The binder in this study lay across two stretches of the bacterial nucleoid-associated protein CBD38_00230. One was a helix near the N-terminus, where greasy side chains alternate with glutamines. The other was a helix near the C-terminus, together with the increasingly acidic segment after it. Every structure and outcome here came from a prediction model, and none was measured in a lab.

The target: MADLKNIMAAAQRMQEGIKEAQDKLKQQRVDINVGANAVKLTMQGDYKIENLEIDASARQHPDLTKMIISAVNQGIEKVTDNQKKQILELAKDINMDDVTGGEDSSE

The starting minibinder, 79 residues long: SSEDEEELLSYLRRILEESISPIAMVAFLKFLAKHKFSPEFRKSVRELVKKQMPRLPPNSRAILLSFPRIRRFLEKADQ

The two are predicted to dock like this:
Amino acid sequence: MADLKNIMAAAQRMQEGIKEAQDKLKQQRVDINVGANAVKLTMQGDYKIENLEIDASARQHPDLTKMIISAVNQGIEKVTDNQKKQILELAKDINMDDVTGGEDSSE
Amino acid sequence: SSEDEEELLSYLRRILEESISPIAMVAFLKFLAKHKFSPEFRKSVRELVKKQMPRLPPNSRAILLSFPRIRRFLEKADQ
């Protein structure tokens, strides 16, 4: 029987690791540029839009709304790809057989 | 040890409620996979994770569900 102190310590280390990973996400930034600087967007690794700049010359552009949508969608895609890479790295050691079973495994 | 598992469950619930993200979910499942717990505790943790899954953004939820081992864990029926 595992000692509660050891399990609680492991849970605390897990919590610290989660916080570190989330802080790393918030420090990540993706810069998107649409229309040769007409629309510039900075998105954090947690999908928060930090900044959106619309060049003065672009404010009357007939496609302005489409450019903003494109910038947001491009940011989301890049942040999602970064998250997939981080999750893959974290998940490569998971053995869910131990989690799903209290039964004897033939393995 | 039942009291110990209830204390641990309360702590884990707080962690997951504070840190709703796919990264937190993966870390939580890794922790669960590394330690031996009663079937009742595992059931309680599964229900906790299932309750938190809808709170994730759709893209984040899709990332987690792309892993077959995570899908299998979430699909386990109560016995």
């Amino acid at each position: 029987m595992a000692d509660l102190k050891n399990i609680m310590a492991a849970a605390q280390r897990m919590q610290e690791g989660i916080k570190e990973a989330q802080d790393k996400l918030k420090q990540q930034r993706v810069d998107i540029n649409v229309g040769a600087n007409a629309v510039k967007l900075t998105m954090q690794g947690d999908y928060k839009i930090e900044n959106l700049e619309i060049d003065a010359s672009a404010r009357q552009h007939p496609d302005l709304t489409k450019m903003i949508i494109s910038a947001v969608n491009q940011g989301i895609e890049k942040v999602t790809d970064n998250q997939k890479k981080q999750i893959l790295e974290l998940a490569k050691d998971i053995n869910m057989d131990d989690v799903t079973g209290g039964e004897d495994s033939s393995e | 040890s039942s009291e110990d598992e209830e204390e641990l469950l309360s702590y884990l619930r707080r962690i997951l409620e504070e840190s709703i993200s796919p990264i937190a979910m993966v870390a939580f499942l890794k922790f669960l996979a590394k330690h031996k717990f009663s079937p009742e505790f595992r059931k309680s943790v599964r229900e906790l994770v299932k309750k938190q899954m809808p709170r994730l953004p759709p893209n984040s939820r899709a990332i987690l569900l792309s892993f077959p081992r995570i899908r299998r864990f979430l699909e386990k029926a109560d016995q």

Each mutant added several replacements to the incumbent, the best design so far, and was compared with it. Replacements always refer to the binder.

## Mutant 1

S21A+L29V+F73V made no real difference in the prediction. Binder Ala21 traded a hydrogen bond to target Gln22 for simple packing. Both smaller hydrophobic residues let go of target Met96, although Val29 found Ile94 instead, perhaps in compensation. The starting design remained the incumbent.

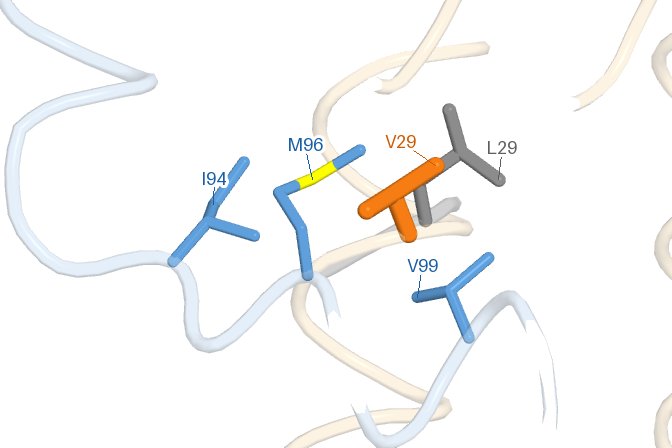
L29V beside target Ile94, Met96 and Val99, with the old side chain in gray, the new one in orange and target residues in blue. Only one of the repeated predictions is pictured each time, with dashes for its possible hydrogen bonds; the description keeps to bonds found in a majority of the models.

## Mutant 2

D4W+P22Y+I63F+F67W was predicted to be tolerated, without an advantage. Binder Tyr22 reached beyond target Ile87 to Gln83 and Gln86, hydrogen-bonding to the latter. Trp4 added target Ile7, Phe63 kept its partners and Trp67 lost target Ala91. The extra aromatic bulk apparently fitted but bought little.

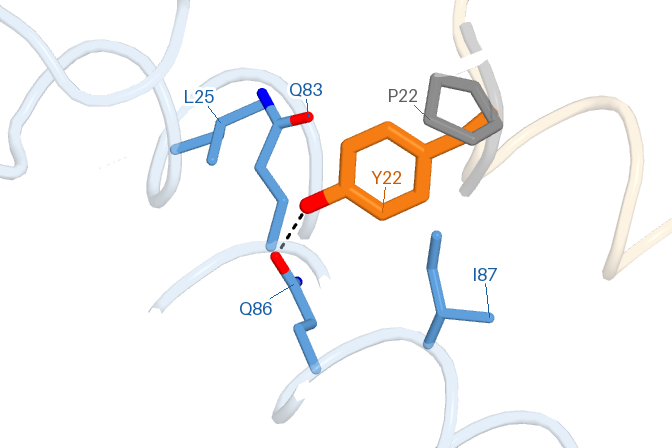
P22Y with target Leu25, Gln83, Gln86 and Ile87.

## Mutant 3

S21T+A27S+A33S brought a predicted gain and became the incumbent. Binder Thr21 kept the hydrogen bond to target Gln22 and also packed against it, as threonine's extra methyl group allows. Ser27 touched target Met14 as well as Ile18, while Ser33 only grazed the target. Closer packing along the N-terminal helix may explain the gain, though no replacement was tested alone.

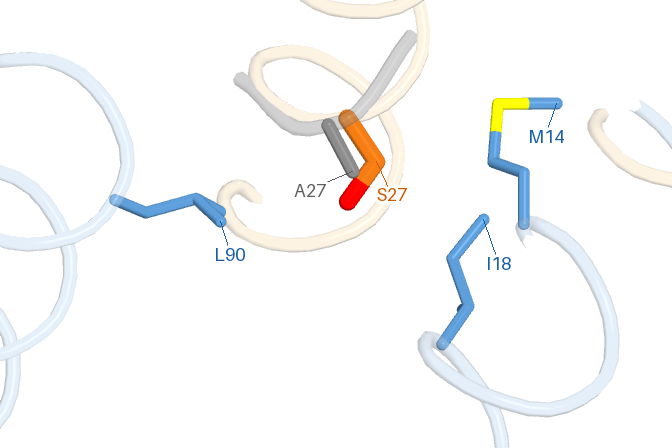
A27S with target Met14, Ile18 and Leu90.

## Mutant 4

With L29M+F31I+L32R+K76H, the modelled interface deteriorated. Binder Phe31 had covered target Ala10, Ala11 and Met14, whereas Ile31 reached only Met14. Arg32 exchanged packing on target Val99 for a salt bridge to Asp98, Met29 settled on target Ile94, and position 76 stayed out of contact. The new pairing of charges seemingly could not repay the lost hydrophobic cover.

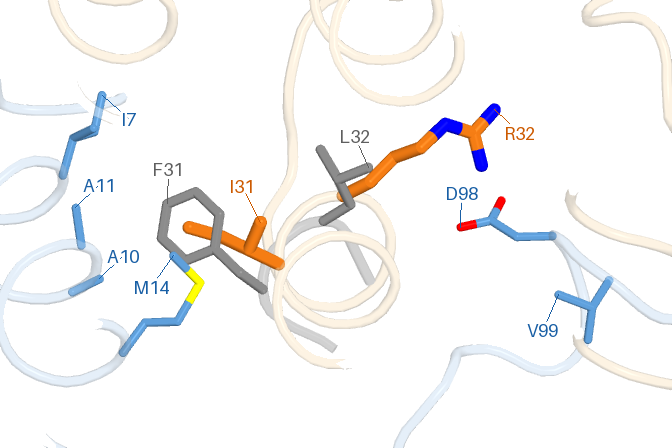
F31I and L32R among target Ala10, Ala11, Met14, Asp98 and Val99.

## Mutant 5

S19Y+L29F+Q52E+F73L came out ahead in the prediction and took over as incumbent. In a binder loop, Tyr19 gave up serine's hydrogen bond to target Gln22 and lay against Ile18, Lys19 and Gln22, whose carbon-rich side chains suit a flat ring. Phe29 packed on target Val99, Leu73 slipped off Met96, and Glu52 made no lasting contact. Binder Lys30 also gained a salt bridge to target Asp93. The added packing is a plausible cause.

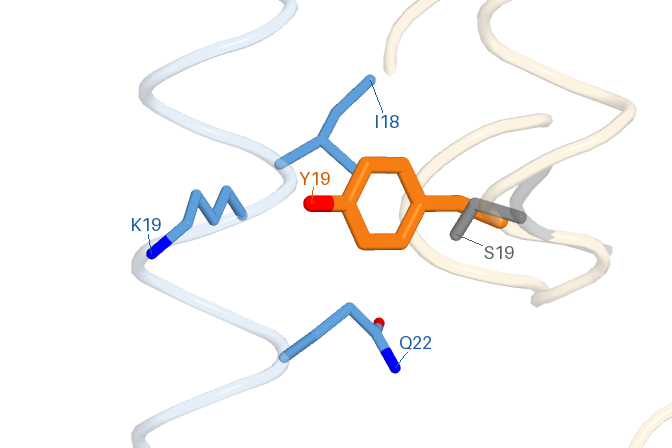
S19Y with target Ile18, Lys19 and Gln22.

## Mutant 6

Y11G+K30H+F31I+R46Y produced a large predicted loss. Binder Tyr11 had rested on target Met8, Ala11 and Gln12 and hydrogen-bonded to Gln15. Glycine, which also tends to destabilize helices, kept almost none of this. Ile31 again uncovered the target's alanines, His30 lost the salt bridge to Asp93, and Tyr46 drew away from Val99 and Thr100.

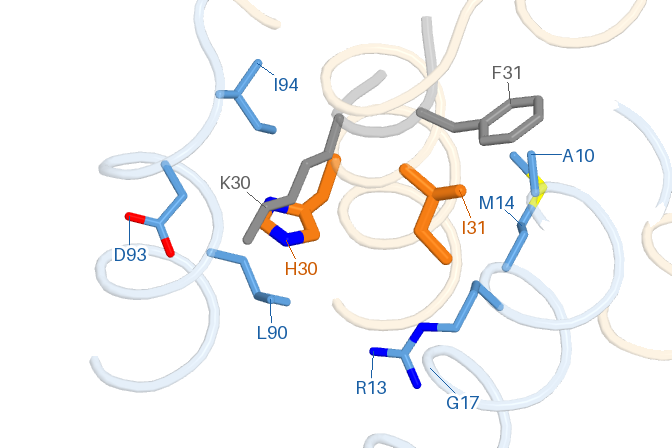
F31I and K30H near target Ala10, Met14, Leu90, Asp93 and Ile94.

## Mutant 7

I15V+S33A+F67L+R69W finished level in the prediction, so the incumbent stayed. Binder Val15 still packed on target Gln15, and Ala33 met Asp98. Leu67 largely withdrew from target Lys84, Ile87 and Leu88, while Trp69 added Ile94 to its contact with Met96. These shifts may have cancelled out.

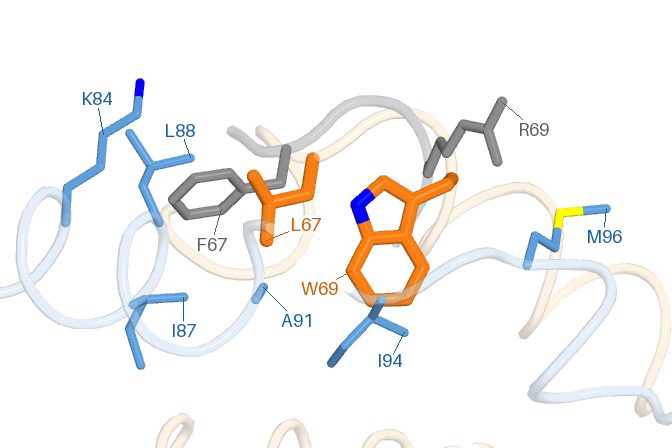
F67L and R69W near target Lys84, Ile87, Leu88, Ile94 and Met96.

## Mutant 8

E7I+K30R+R69V left the modelled interface about as good as before and was not kept. Binder Arg30, long and positive like lysine, preserved the salt bridge to target Asp93 and added packing and a backbone hydrogen bond at Leu90. Ile7 remained peripheral, and Val69 only brushed target Ile94 and Met96.

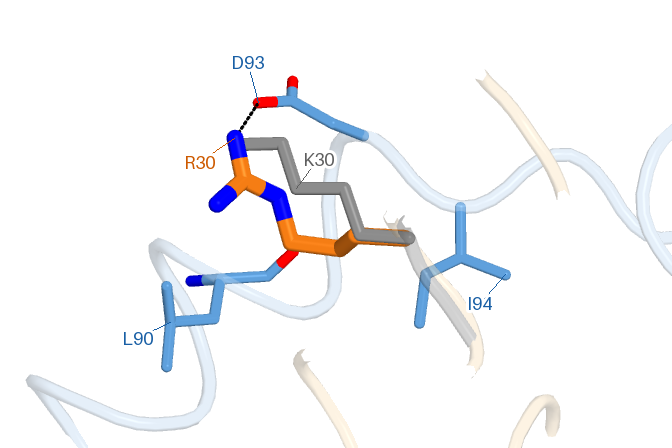
K30R with target Leu90, Asp93 and Ile94.

## Mutant 9

F31R+S33E+K43R+R72H was far less likely to bind, by the model, which could not place it reliably. The cause can only be inferred from the incumbent. Arg31 put a charge where phenylalanine had covered a nonpolar patch, Glu33 brought an acid near target Asp98, and His72 replaced an arginine paired with target Glu103. Position 43 had made no stable contact.

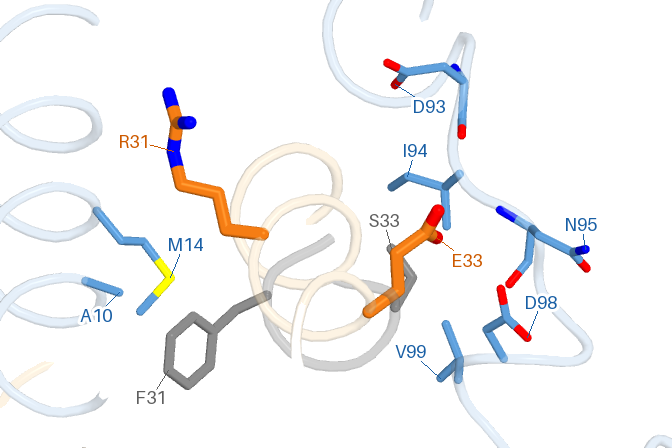
F31R and S33E, laid onto the earlier design's pose, near target Ala10, Met14, Asp93 and Asp98.

## Mutant 10

Y11I+I15T+P22F+V26Y fell far behind in the prediction, with no trustworthy binding arrangement. It removed the binder's ring at position 11 and made position 15 more polar. Val26 had nestled against target Ile87, Leu90 and Ala91, where tyrosine may be too large. Bulk at position 22 is a weaker suspect, since mutant 2 accepted tyrosine there.

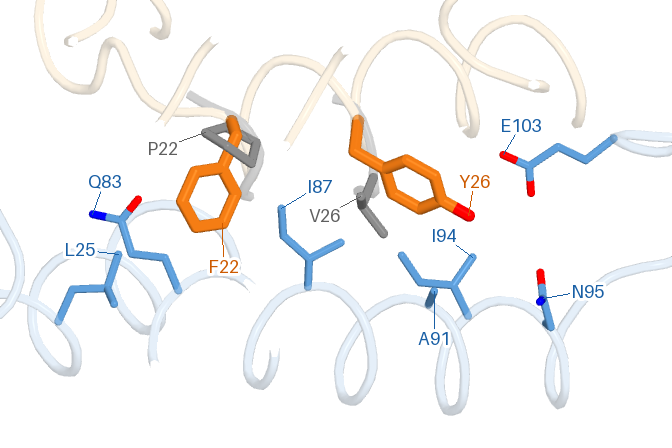
V26Y and P22F near target Leu25, Gln83, Ile87, Ala91 and Ile94.

## Mutant 11

F29W+F31S+K43Q+F67L was predicted to be severely damaging and yielded no dependable complex. Binder Ser31 would be too small and polar to cover target Ala10, Ala11 and Met14, and Trp29 may have crowded Val99. Leu67 had already appeared in a tolerated mutant, and position 43 lay outside the interface.

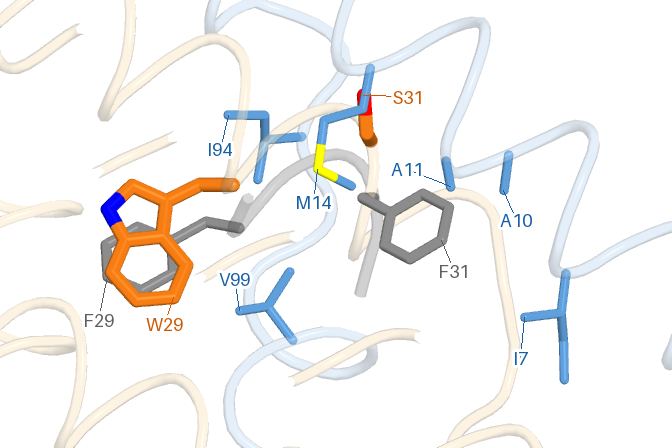
F31S and F29W near target Ala10, Ala11, Met14, Ile94 and Val99.

## Mutant 12

For I15M+K30N+R69H, the predicted loss was large. Binder Met15 actually spread from target Gln15 onto Met14 and Ile18, and His69 stayed on Met96. However, neutral Asn30 lost the salt bridge to target Asp93, and binder Tyr19 and Ile23 came off Gln22. The bridge alone is an incomplete explanation, since it also vanished in the tolerated mutant 7.

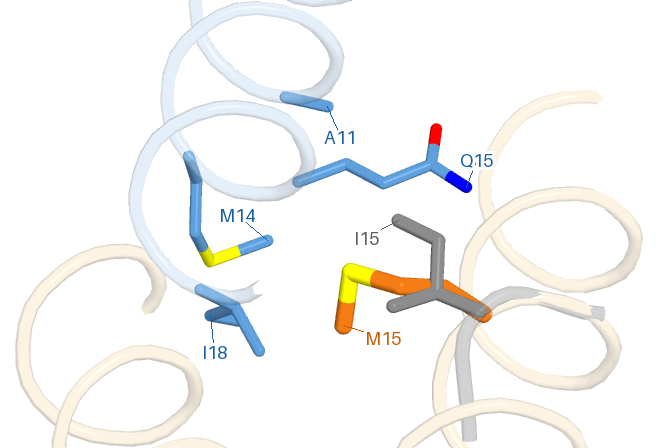
I15M with target Ala11, Met14, Gln15 and Ile18.

## Mutant 13

D4R+L8S+A24I+S33G made the modelled interface deteriorate sharply. Binder Ser8 abandoned leucine's hydrophobic contact with target Ile7 and Met8, and Arg4 loosened from Leu4. Ile24 met target Gln22 instead of Ile18, and binder Tyr19 lost Ile18 too, suggesting that the larger side chain displaced the helices. Gly33 hardly reached the target.

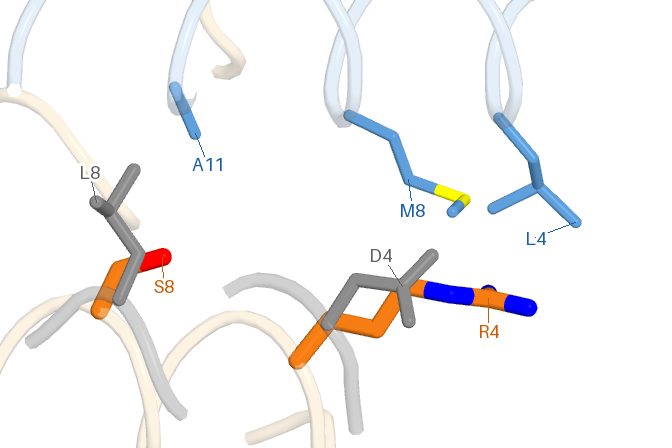
D4R and L8S near target Leu4, Met8 and Ala11, with the old binder laid onto the new pose.

## Mutant 14

L8Y+E18A+V26I+L32F came out far behind, and the model found no convincing way to dock it. Binder Glu18 had only skimmed target Gln15. The other replacements enlarged side chains already seated on the target: position 8 on Ile7 and Met8, 26 on Ile87, Leu90 and Ala91, and 32 on Val99. Overcrowding is a reasonable guess.

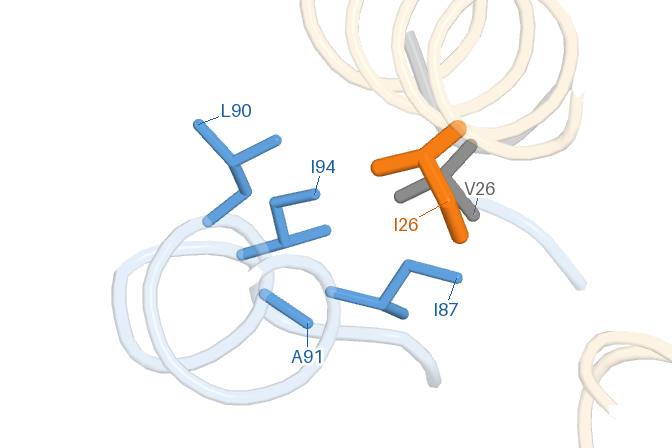
V26I with target Ile87, Leu90, Ala91 and Ile94.

## Mutant 15

Y11F+F29V+R42K+F67V was predicted to be tolerated but did not displace the incumbent. Binder Phe11 lost the hydrogen bond to target Gln15 yet kept tyrosine's packing, which suggests the ring mattered more than the hydroxyl. Lys42 preserved the hydrogen bond to the backbone of target Asp98. Val29 touched target Ile94 and Val99, and Val67 retained only Leu88.

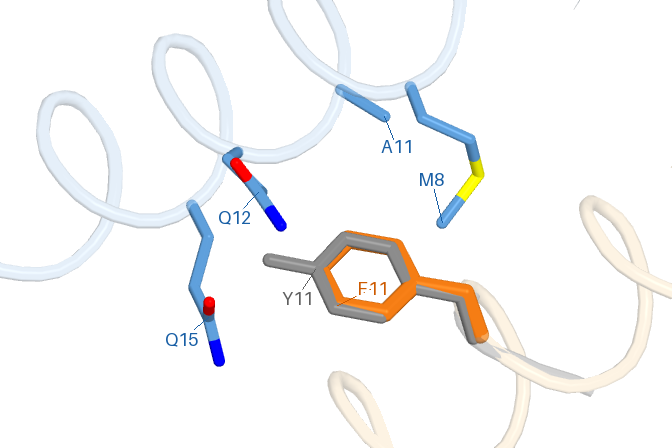
Y11F with target Met8, Ala11, Gln12 and Gln15.

## Mutant 16

S1M+I15D+P22I+R46K suffered a heavy predicted loss, leaving no reliable placement. Binder Asp15 put a short, charged side chain where isoleucine had packed on target Gln15, and Ile22 removed a proline that began the binder's second helix and touched target Ile87. Either could have hurt. The changes at the tip and at position 46 looked milder.

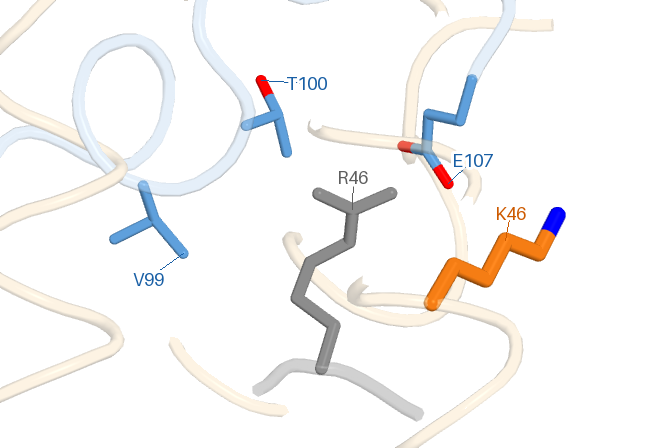
R46K, laid onto the earlier design's pose, near target Val99, Thr100 and Glu107.

## Mutant 17

By the model, P22S+F28A+F31L+I70A was much less likely to bind. Binder Ala28 and Leu31 both retreated from target Met14, and Leu31 scarcely reached Ala10 and Ala11. Ser22 still touched target Ile87, while Ala70 lost a faint contact with Met96. Shrinking neighbouring aromatics together probably left the N-terminal helix poorly supported.

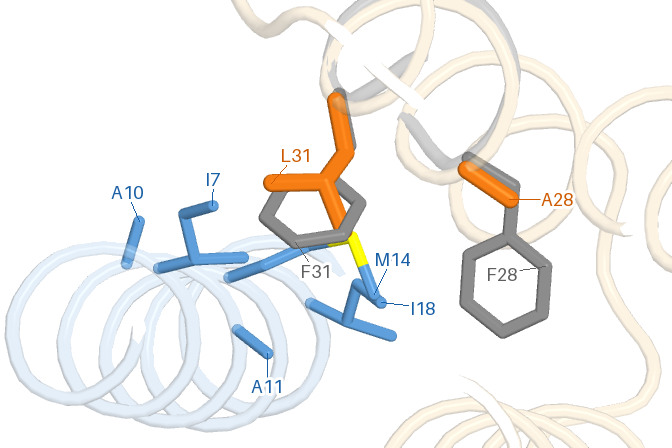
F31L and F28A near target Ile7, Ala10, Ala11, Met14 and Ile18.

## Mutant 18

I15V+F28V+F67A+R69V was predicted to be advantageous and became the incumbent. Despite being smaller, binder Val15 and Val28 held on to target Gln15 and Met14. Val69 packed on target Ile94 and Met96, while Ala67 gave up most of its contact. Binder Glu18 gained a hydrogen bond to target Gln15, and Lys30 one to the backbone of Leu90. Trimming may have let the helices settle, but I15V and R69V had each appeared earlier without a gain.

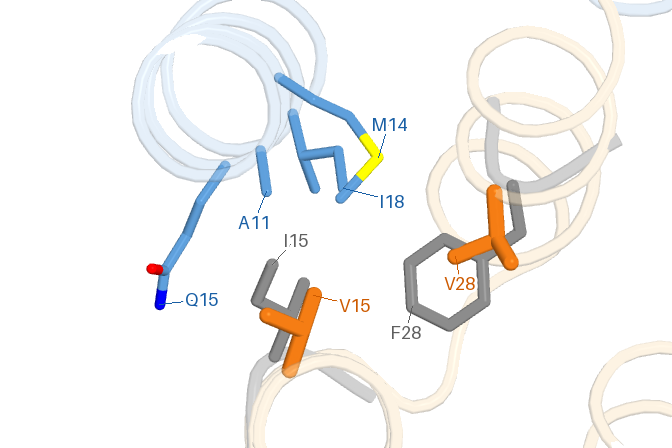
I15V and F28V with target Ala11, Met14, Gln15 and Ile18.

## Mutant 19

I23L+S33L+F37Y+R42Y led to a large predicted loss. Binder Ile23 had bridged both target helices through Ala21, Gln22 and Gln86, but Leu23 touched only the C-terminal one. Tyr42 lost arginine's hydrogen bonds to the backbone of target Asp98 and Val99. Leu33 and Tyr37 also loosened from target Asp98 and Ile7, so the damage may have been shared.

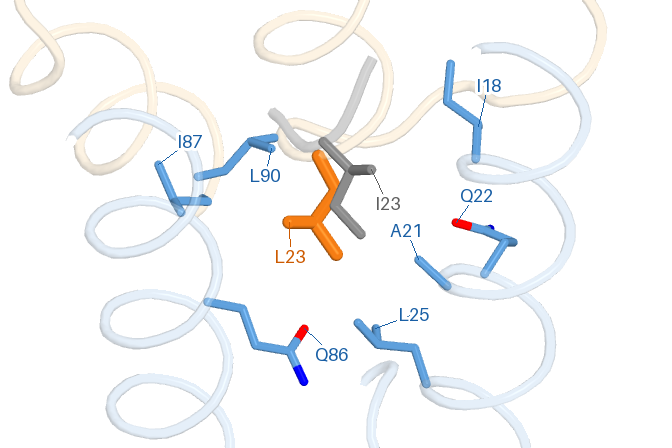
I23L with target Ala21, Gln22, Gln86 and Ile87.

## What this target wants

The best design was mutant 18, which accumulated I15V+S19Y+S21T+A27S+F28V+L29F+A33S+Q52E+F67A+R69V+F73L. It came out far ahead of the start in the prediction, with a confidently modelled interface.

Its sequence: SSEDEEELLSYLRRVLEEYITPIAMVSVFKFLSKHKFSPEFRKSVRELVKKEMPRLPPNSRAILLSAPVIRRLLEKADQ

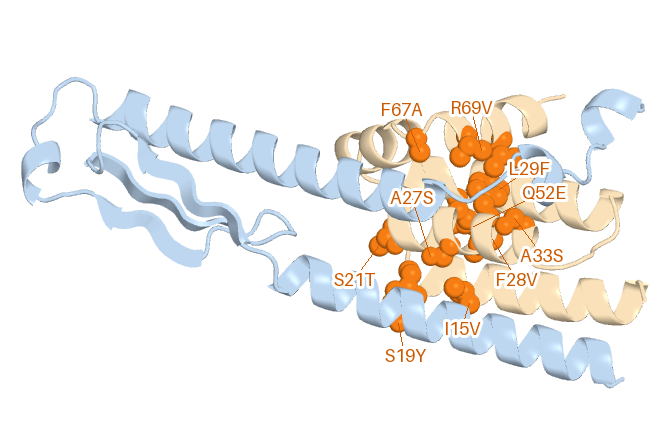
The final complex, with the target in pale blue, the binder in pale orange and side chains that differ from the start as orange spheres.

Because replacements came in groups, the lessons are inferences. Along the target's N-terminal helix, the predictions favored binder Phe31 over Ala10, Ala11 and Met14, and every mutant that replaced it fell behind. They also favored an aromatic ring at binder position 11, leucine at 8, and valine or isoleucine at 15. Tyr19, Thr21 and small residues at 24 and 27 suited the stretch from target Met14 to Gln22.

On the C-terminal side, the predictions favored binder Ile23 between the helices, compact Val26 against target Ile87, Leu90 and Ala91, and Leu32 on Val99. Lysine or arginine suited binder position 30, beside target Asp93, and position 42, beside the backbone of Asp98. Binder positions 29, 67, 69 and 73 accepted varied side chains.

The changes to avoid, by the model, were stripping the rings from positions 11 and 31, putting polar groups on the hydrophobic contacts, enlarging the snug positions 24 and 26, and removing the positive charges at 30 and 42.